# A minibinder on the surface of a 16S rRNA methylase

The starting design is a 64-residue minibinder that lays a long N-terminal loop and two helices against its target, a 16S rRNA methylase from the Patescibacteria group. Nothing was measured: all structures and effects on binding are a model's predictions.

Target sequence: MTGIILDIGTGDGEFVYQLAKANPDRFIIGIDPNQKNLEKTSARLYKKTAKGGLKNALYVLASIEDLPEELNGLANQIFINFPWGSLLGGITEPNEKIWKNLRRVSRPGAIIDILLPAEQMPISEEWRQRLVKGGFRVERHEQIDADHLKSYPSEWAKRLAFGRDRHFLHLRIIV

Starting design: MRVVPPQPGQAIPDLPGPAEDRTRAFFRELKELAENGTLEEIIEARDRLLEEHAELAERLRRAA

A model of the two together, with the target as the first chain:
């Protein structure tokens, strides 16, 4: 067992569903404060396998600002896809408390993969240096096209390819 | 900490103390299983937690 995957700001939970389906040997936890957005996908998880249910995932109601202590040290991989609001601001400033919370729920050496539209965050050496000062290693900080999303479930990545904006910023940070 | 319930539209109140204790126990177990266990053990722990939440939700519905 190679540890737990977290999807922070999971929204409607579809990424978690597709990731769990594509990775039946992993356990994935989707985290978002909005229960209503998660209800349909959560119900789908709990169906019988023949009806599309998946056993290797669940959803937790929480926000990045107030992650439960029970998650401490749990994750060896974190995904943050198309953040908005305080999560987006916390990533891009960067906000030290948000990044401390990400470290707190991670194992040493965990990988944090963040995907957002390229226009939302210019590539910045200042941002990189502040992350390094915070003890993170920035392994990737680059613009990519949607067809280069190899770490992402193909069914989910195909949805991105239908959009008009096909340029994304992919951040890969090592805890 | 609150896990999203199996049925849509169920309220997620602050769970009664015994239910919250089980949720905390699940995550303590999850940490142990992530280090030393198997995926099947994690799935079994998840299923036990979800059954307990479903039982609690049904009791609350009947009491209303």

The binder's Arg2 and Val4 form backbone hydrogen bonds with a target strand at Leu61 and Tyr59. On the first helix, Phe27 rests against target Val60, Glu70 and Leu71, while Arg24 and Glu35 form salt bridges with target Glu70 and Arg107. On the second, Arg46 hydrogen-bonds to the backbone of target Leu54, Lys55 and Ala57.

Each candidate carries swaps in the binder and is compared with the parent, the best design so far.

## Pro13 to Leu and Leu15 to Trp

This candidate is predicted to bind better and becomes the parent. Neither position had a lasting contact before. In a shifted pose, Leu13 lies against target Leu58 and Val60 and pairs its backbone with target Tyr59 and Leu61, while Arg2 loses its pairing. Loop residue Trp15 covers target Ala62, Leu67 and Pro68 and adds hydrogen bonds. Leucine supplies the backbone NH that proline lacks, and tryptophan a broad surface, so either could contribute.

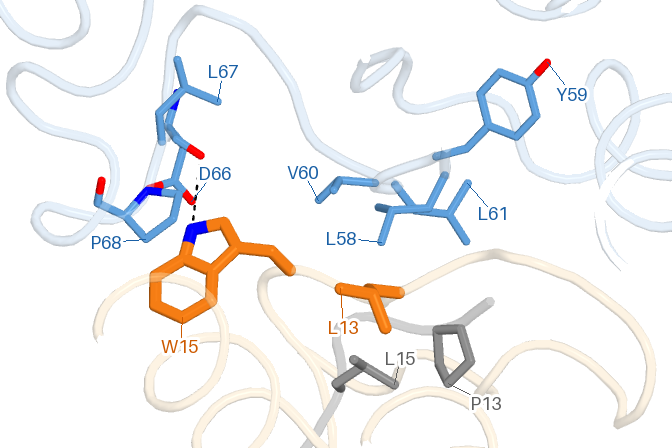
Pro13 to Leu and Leu15 to Trp near target Tyr59, Leu61 and Pro68, with the old binder overlaid on the new pose (old side chains gray, new orange, target blue). Here and below, any dashes link polar atoms that lie close in one sampled model; the description keeps to bonds found in a majority of the models.

## Gln10 to Tyr, Arg28 to Glu and Arg46 to Met

The modelled interaction gets much weaker. The pose moves, loop position 10 loses its hydrogen bonds to target Glu39 and Ser42, and reversing the charge at first-helix position 28 removes a salt bridge with target Glu70. Met46 still touches target Phe27 and Leu58 but cannot donate arginine's hydrogen bonds.

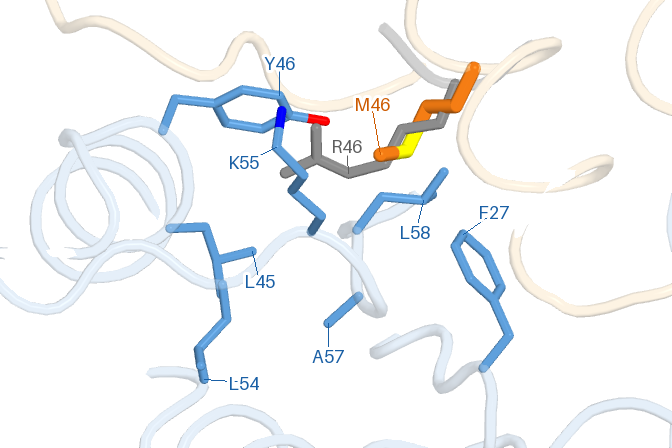
Arg46 to Met beside target Phe27, Leu54, Lys55 and Ala57.

## Arg24 to Leu, Phe27 to Tyr and Leu50 to Ile

This set comes out far behind in the prediction. The binder shifts, Leu24 gives up the salt bridge to target Glu70, and Tyr27 loses target Val60, Pro68 and Leu71, perhaps because a hydroxyl suits that nonpolar patch poorly. Ile50, on the second helix, keeps the contact with target Tyr46.

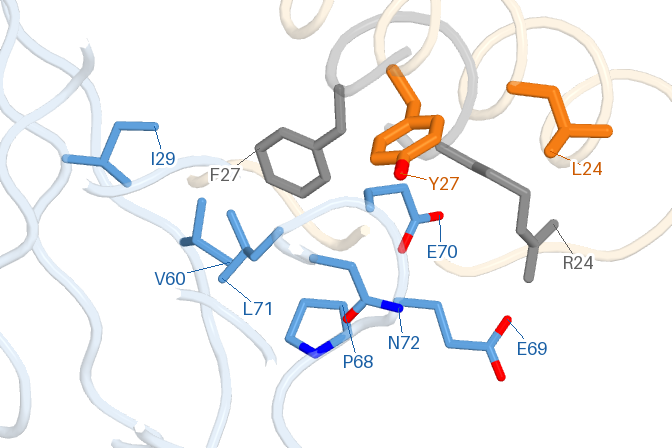
Phe27 to Tyr and Arg24 to Leu near target Val60, Glu70 and Leu71.

## Ile12 to Gly, Leu13 to Phe and Arg24 to Lys

Together these swaps are predicted to be harmful. Both strand positions disengage as the pose changes, removing Ile12's contacts with target Ser42, Tyr59 and Leu61 and Leu13's backbone pairing. Flexible glycine may loosen the strand. Lys24 touches target Glu70 without the former salt bridge.

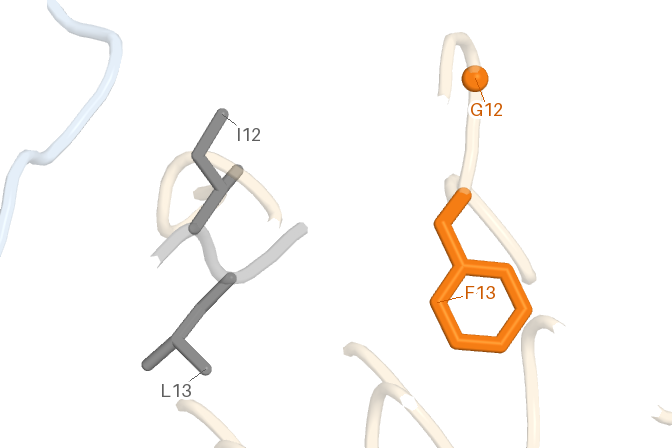
Ile12 to Gly and Leu13 to Phe, with the old binder overlaid on the new pose.

## Val3 to Arg, Lys31 to Arg and Leu39 to Ile

The modelled interaction gets stronger, and all three swaps pass into the new parent. Where Lys31 bonded to the backbone of target Asn72, Arg31 bonds to that of Glu70 and leans on target Leu74. Ile39, on the second helix, keeps target Asp25 and Phe27 and adds Met1, Arg26 and Asn56. Arg3 only grazes the target, so the helical swaps seem the likelier contributors, though neither is isolated.

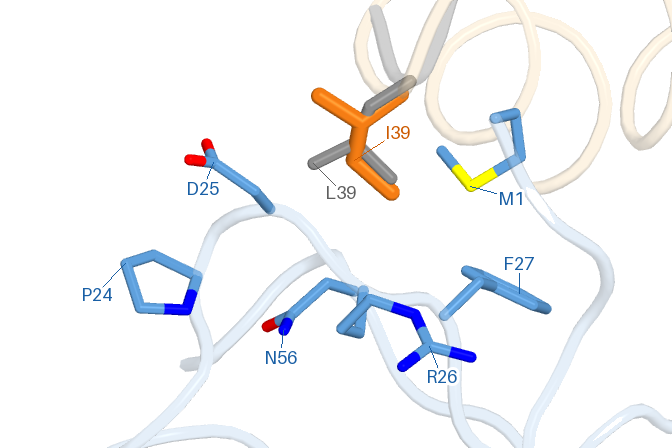
Leu39 to Ile among target Met1, Asp25, Arg26, Phe27 and Asn56.

## Gln10 to Pro, Phe27 to Leu and Glu29 to Arg

The candidate is predicted to bind worse. Pro10 rests on target Ala43 and Tyr46 but lacks glutamine's hydrogen bonds, and neighboring Ala11 loses its backbone bond to target Ser42. Leu27 keeps the ring's partners, and position 29 stays off the interface.

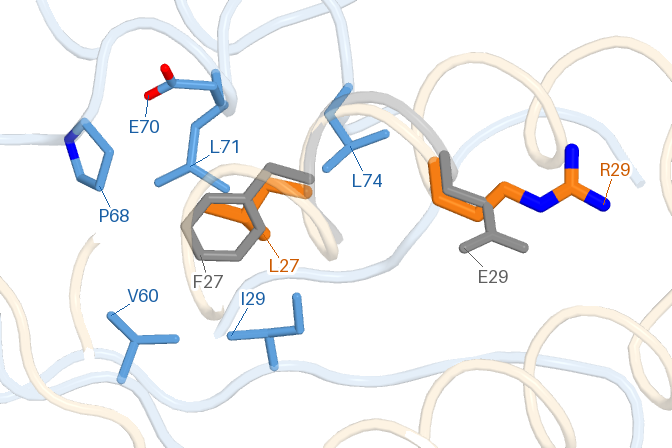
Phe27 to Leu and Glu29 to Arg, shown with target Pro68, Glu70 and Leu71.

## Val4 to Ala, Gln7 to Pro and Gln10 to Pro

These loop swaps come out behind in the prediction. A faint contact with target Gln35 passes from position 4 to position 7. That probably does little to offset the hydrogen bonds to target Glu39 and Ser42 lost around Pro10.

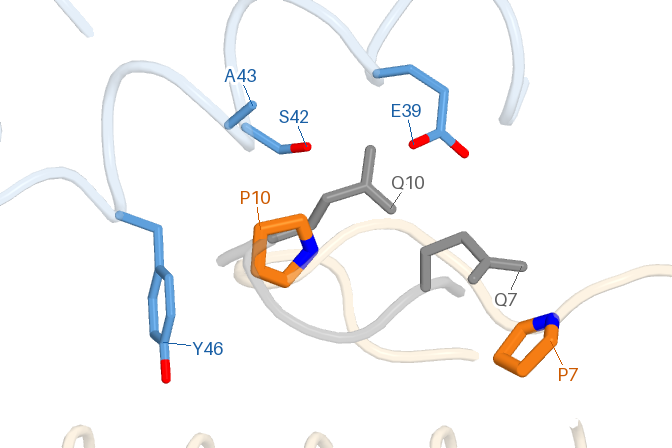
Gln7 to Pro and Gln10 to Pro with target Glu39, Ser42 and Tyr46.

## Gln10 to Pro and Phe27 to Leu

The pair is predicted to be harmful. The loop again sheds its hydrogen bonds to the target helix. Leu27 still meets target Pro68, Glu70 and Leu71, though it may fill the site less fully than an aromatic ring.

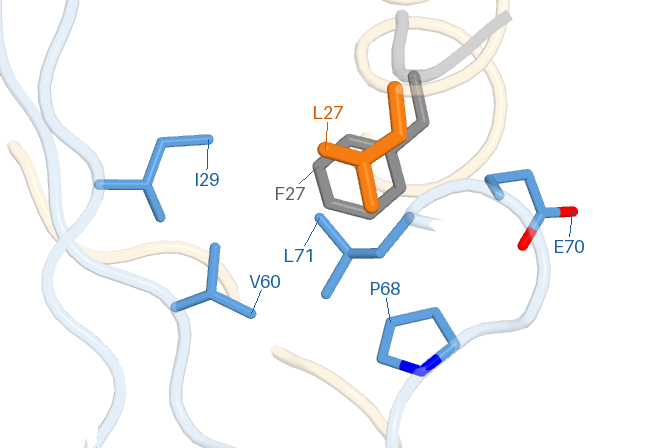
Phe27 to Leu against target Pro68, Glu70 and Leu71.

## Gln10 to Pro and Leu49 to Ala

This combination is predicted to be harmless but no improvement, so the parent stays. Gln10's hydrogen bonds disappear, while Trp15 regains a backbone bond with target Leu61. Position 49, on the second helix, has no lasting contact before or after. The contacts do not explain why proline is tolerated here.

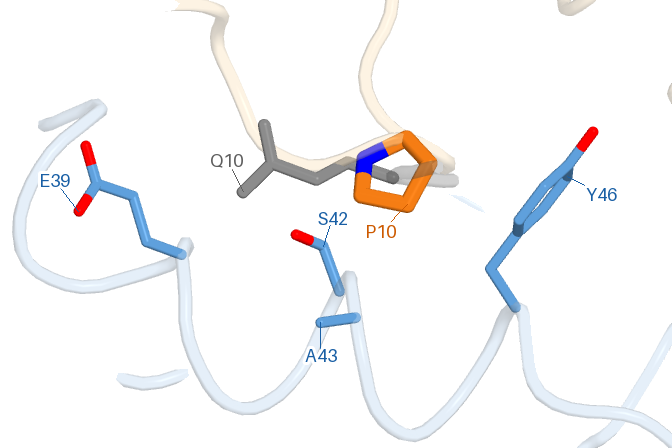
Gln10 to Pro beside target Ser42, Ala43 and Tyr46.

## Gln10 to Pro and Glu20 to Arg

Here the modelled interaction weakens. Neither residue at first-helix position 20 engages the target. Pro10 touches target Ser42, Ala43 and Tyr46 without hydrogen bonding. Trp15 again recovers its bond to target Leu61, so that bond alone seems insufficient compensation.

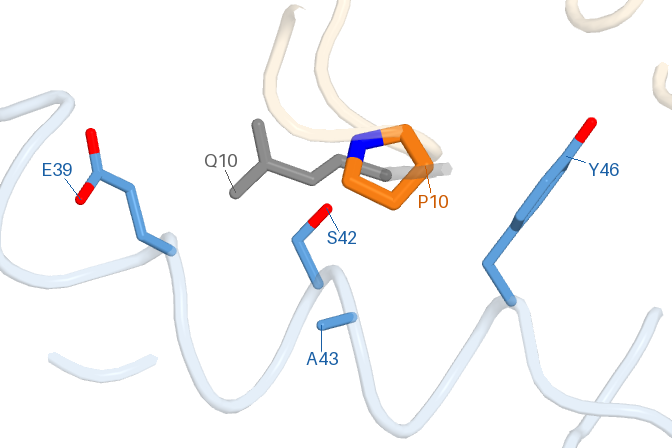
Gln10 to Pro facing target Glu39, Ser42, Ala43 and Tyr46.

## Pro6 to Ser, Gln10 to Pro and Phe27 to Leu

The prediction puts this candidate behind the parent. Ser6 turns a glancing loop contact with target Gln35 into a hydrogen bond, but Pro10 keeps only a packing contact with target Ser42. Leu27 retains the same neighbors with a smaller side chain.

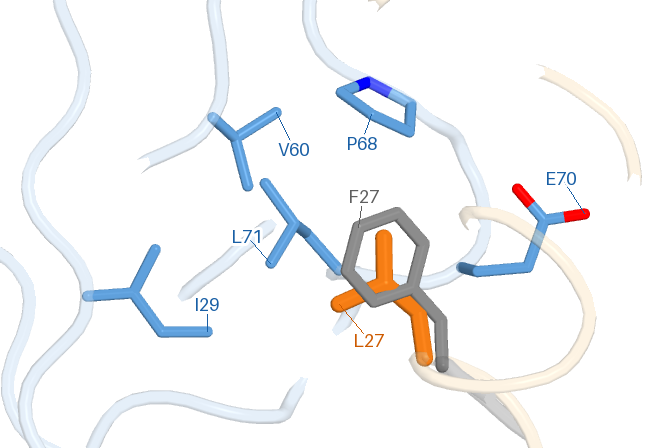
Phe27 to Leu near target Val60, Pro68 and Leu71.

## Arg28 to Met, Glu35 to Ser and Arg46 to Ile

Predicted binding is far worse. Met28 still touches target Glu70 and Ser35 hydrogen-bonds to target Arg107, but both salt bridges are gone. Ile46, like methionine earlier, keeps nonpolar contacts and loses the bonds to the target backbone. Packing alone appears to be a poor substitute for these polar links.

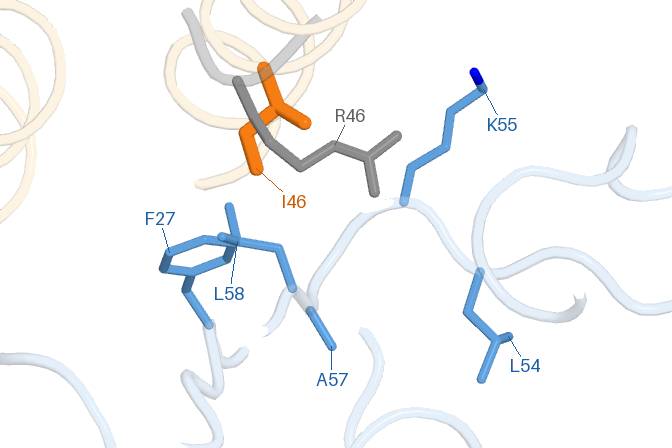
Arg46 to Ile beside target Phe27, Lys55 and Leu58.

## Gln7 to Pro and Gln10 to Pro

The two prolines come out behind in the prediction. The loop finds new hydrogen bonds through its backbone, to target Gln35, Glu39 and Ser42. These apparently fail to make up for the loss of Gln10's bonds and Ala11's link to target Ser42.

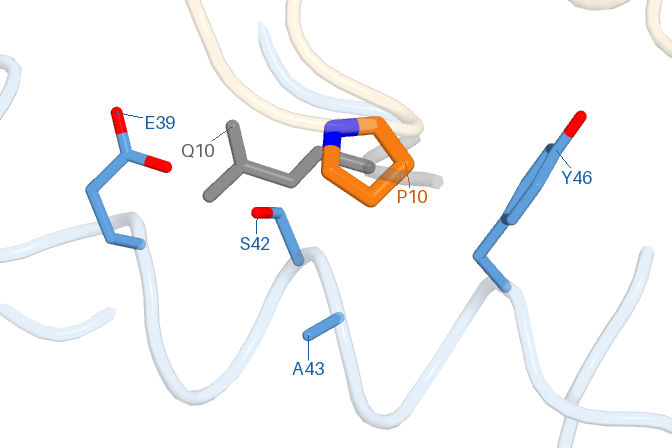
Gln10 to Pro alongside target Glu39, Ser42 and Ala43.

## Phe27 to Leu, Arg28 to Pro and Arg31 to Lys

The modelled interaction becomes far weaker. Positions 27 and 28 leave the interface, and Lys31 keeps only target Leu74, so all three lose target Glu70. Proline within the helix may also distort it.

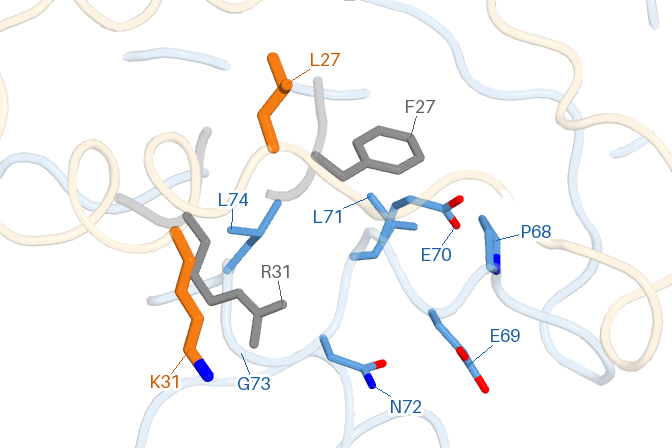
Phe27 to Leu and Arg31 to Lys near target Glu70, Leu71 and Leu74.

## Gly9 to Val, Arg28 to Gln and Glu35 to Asp

These swaps are predicted to be very harmful. Val9 settles against target Ser42, which glycine only brushed, while Gln10 loses much of its hold on that helix. Neutral Gln28 lets go of target Glu70. Asp35 preserves the bridge to target Arg107, making the other two swaps the likelier causes.

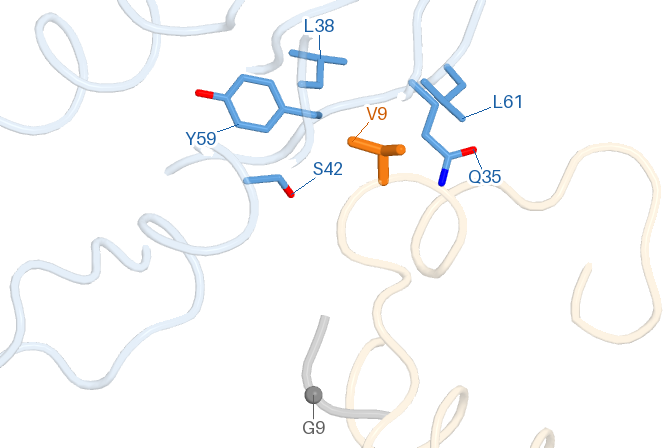
Gly9 to Val near target Leu38, Ser42 and Tyr59, with the old binder overlaid on the new pose.

## Gln10 to Asp and Ala34 to Glu

This candidate is expected to bind worse. Asp10, shorter and without a side-chain donor, loses the hydrogen bonds to target Glu39 and Ser42. On the first helix, Glu34 still bonds to target Gly3, but no longer backbone to backbone.

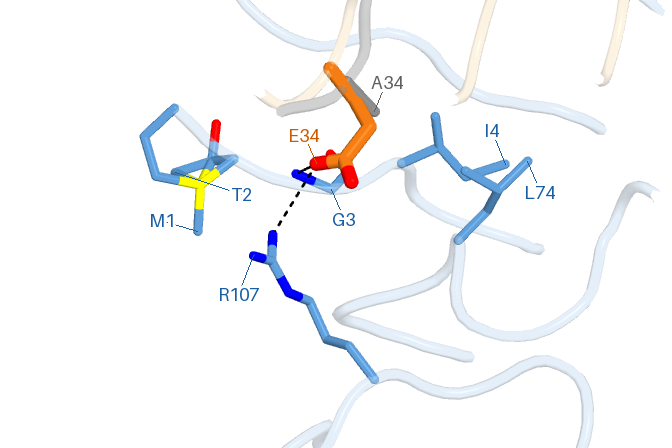
Ala34 to Glu beside target Gly3, Ile4 and Arg107.

## Gln10 to Asn and Arg24 to Tyr

The pair falls behind in the prediction. Asn10 keeps an amide yet only skims target Ser42 and Tyr46, suggesting that glutamine's reach matters. Tyr24 lies against target Glu70 but cannot form a salt bridge.

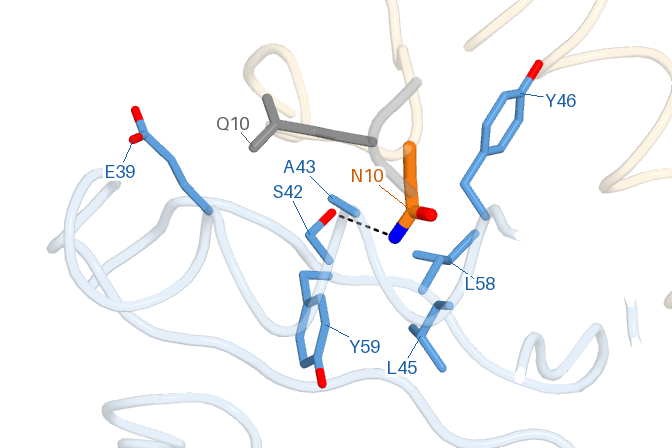
Gln10 to Asn near target Glu39, Ser42 and Tyr46.

## What the predictions favor

The best design overall carries Pro13 to Leu and Leu15 to Trp, followed by Val3 to Arg, Lys31 to Arg and Leu39 to Ile. It is predicted to bind better than the start, and its interface is modelled with confidence.

Final design: MRRVPPQPGQAILDWPGPAEDRTRAFFRELRELAENGTIEEIIEARDRLLEEHAELAERLRRAA

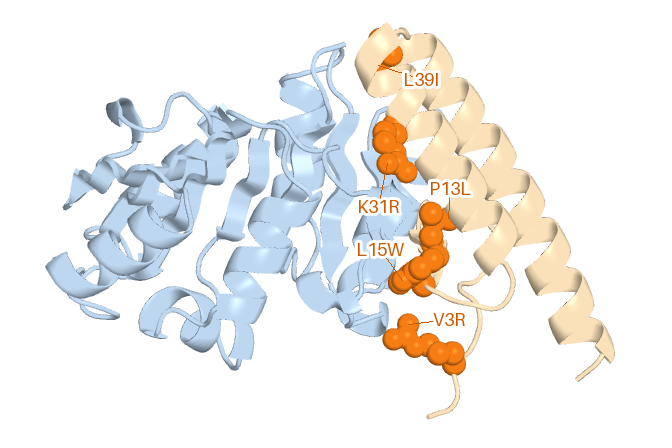
The final complex, with the target pale blue, the binder pale orange and side chains that differ from the start as orange spheres.

Because swaps always come in groups, preferences at single positions are inferences. The predictions favor a short binder strand paired with target Tyr59 and Leu61, with aliphatic side chains at 12 and 13 and tryptophan at 15. Just before it, they favor a flexible Gly9 and the long amide of Gln10.

On the helices, they favor arginines at 24, 28 and 31 around target Glu70, phenylalanine at 27, an acid at 35 facing target Arg107, and isoleucine at 39. Arg46 appears valuable for its hydrogen bonds to the target backbone, despite the like charge of nearby target Lys55.

The changes to avoid are those that strip these charges, replace Arg46 with a nonpolar residue, or put glycine in the strand or proline in the middle of the first helix. Candidates with proline at 10 at best match the parent in the prediction, and usually fall behind.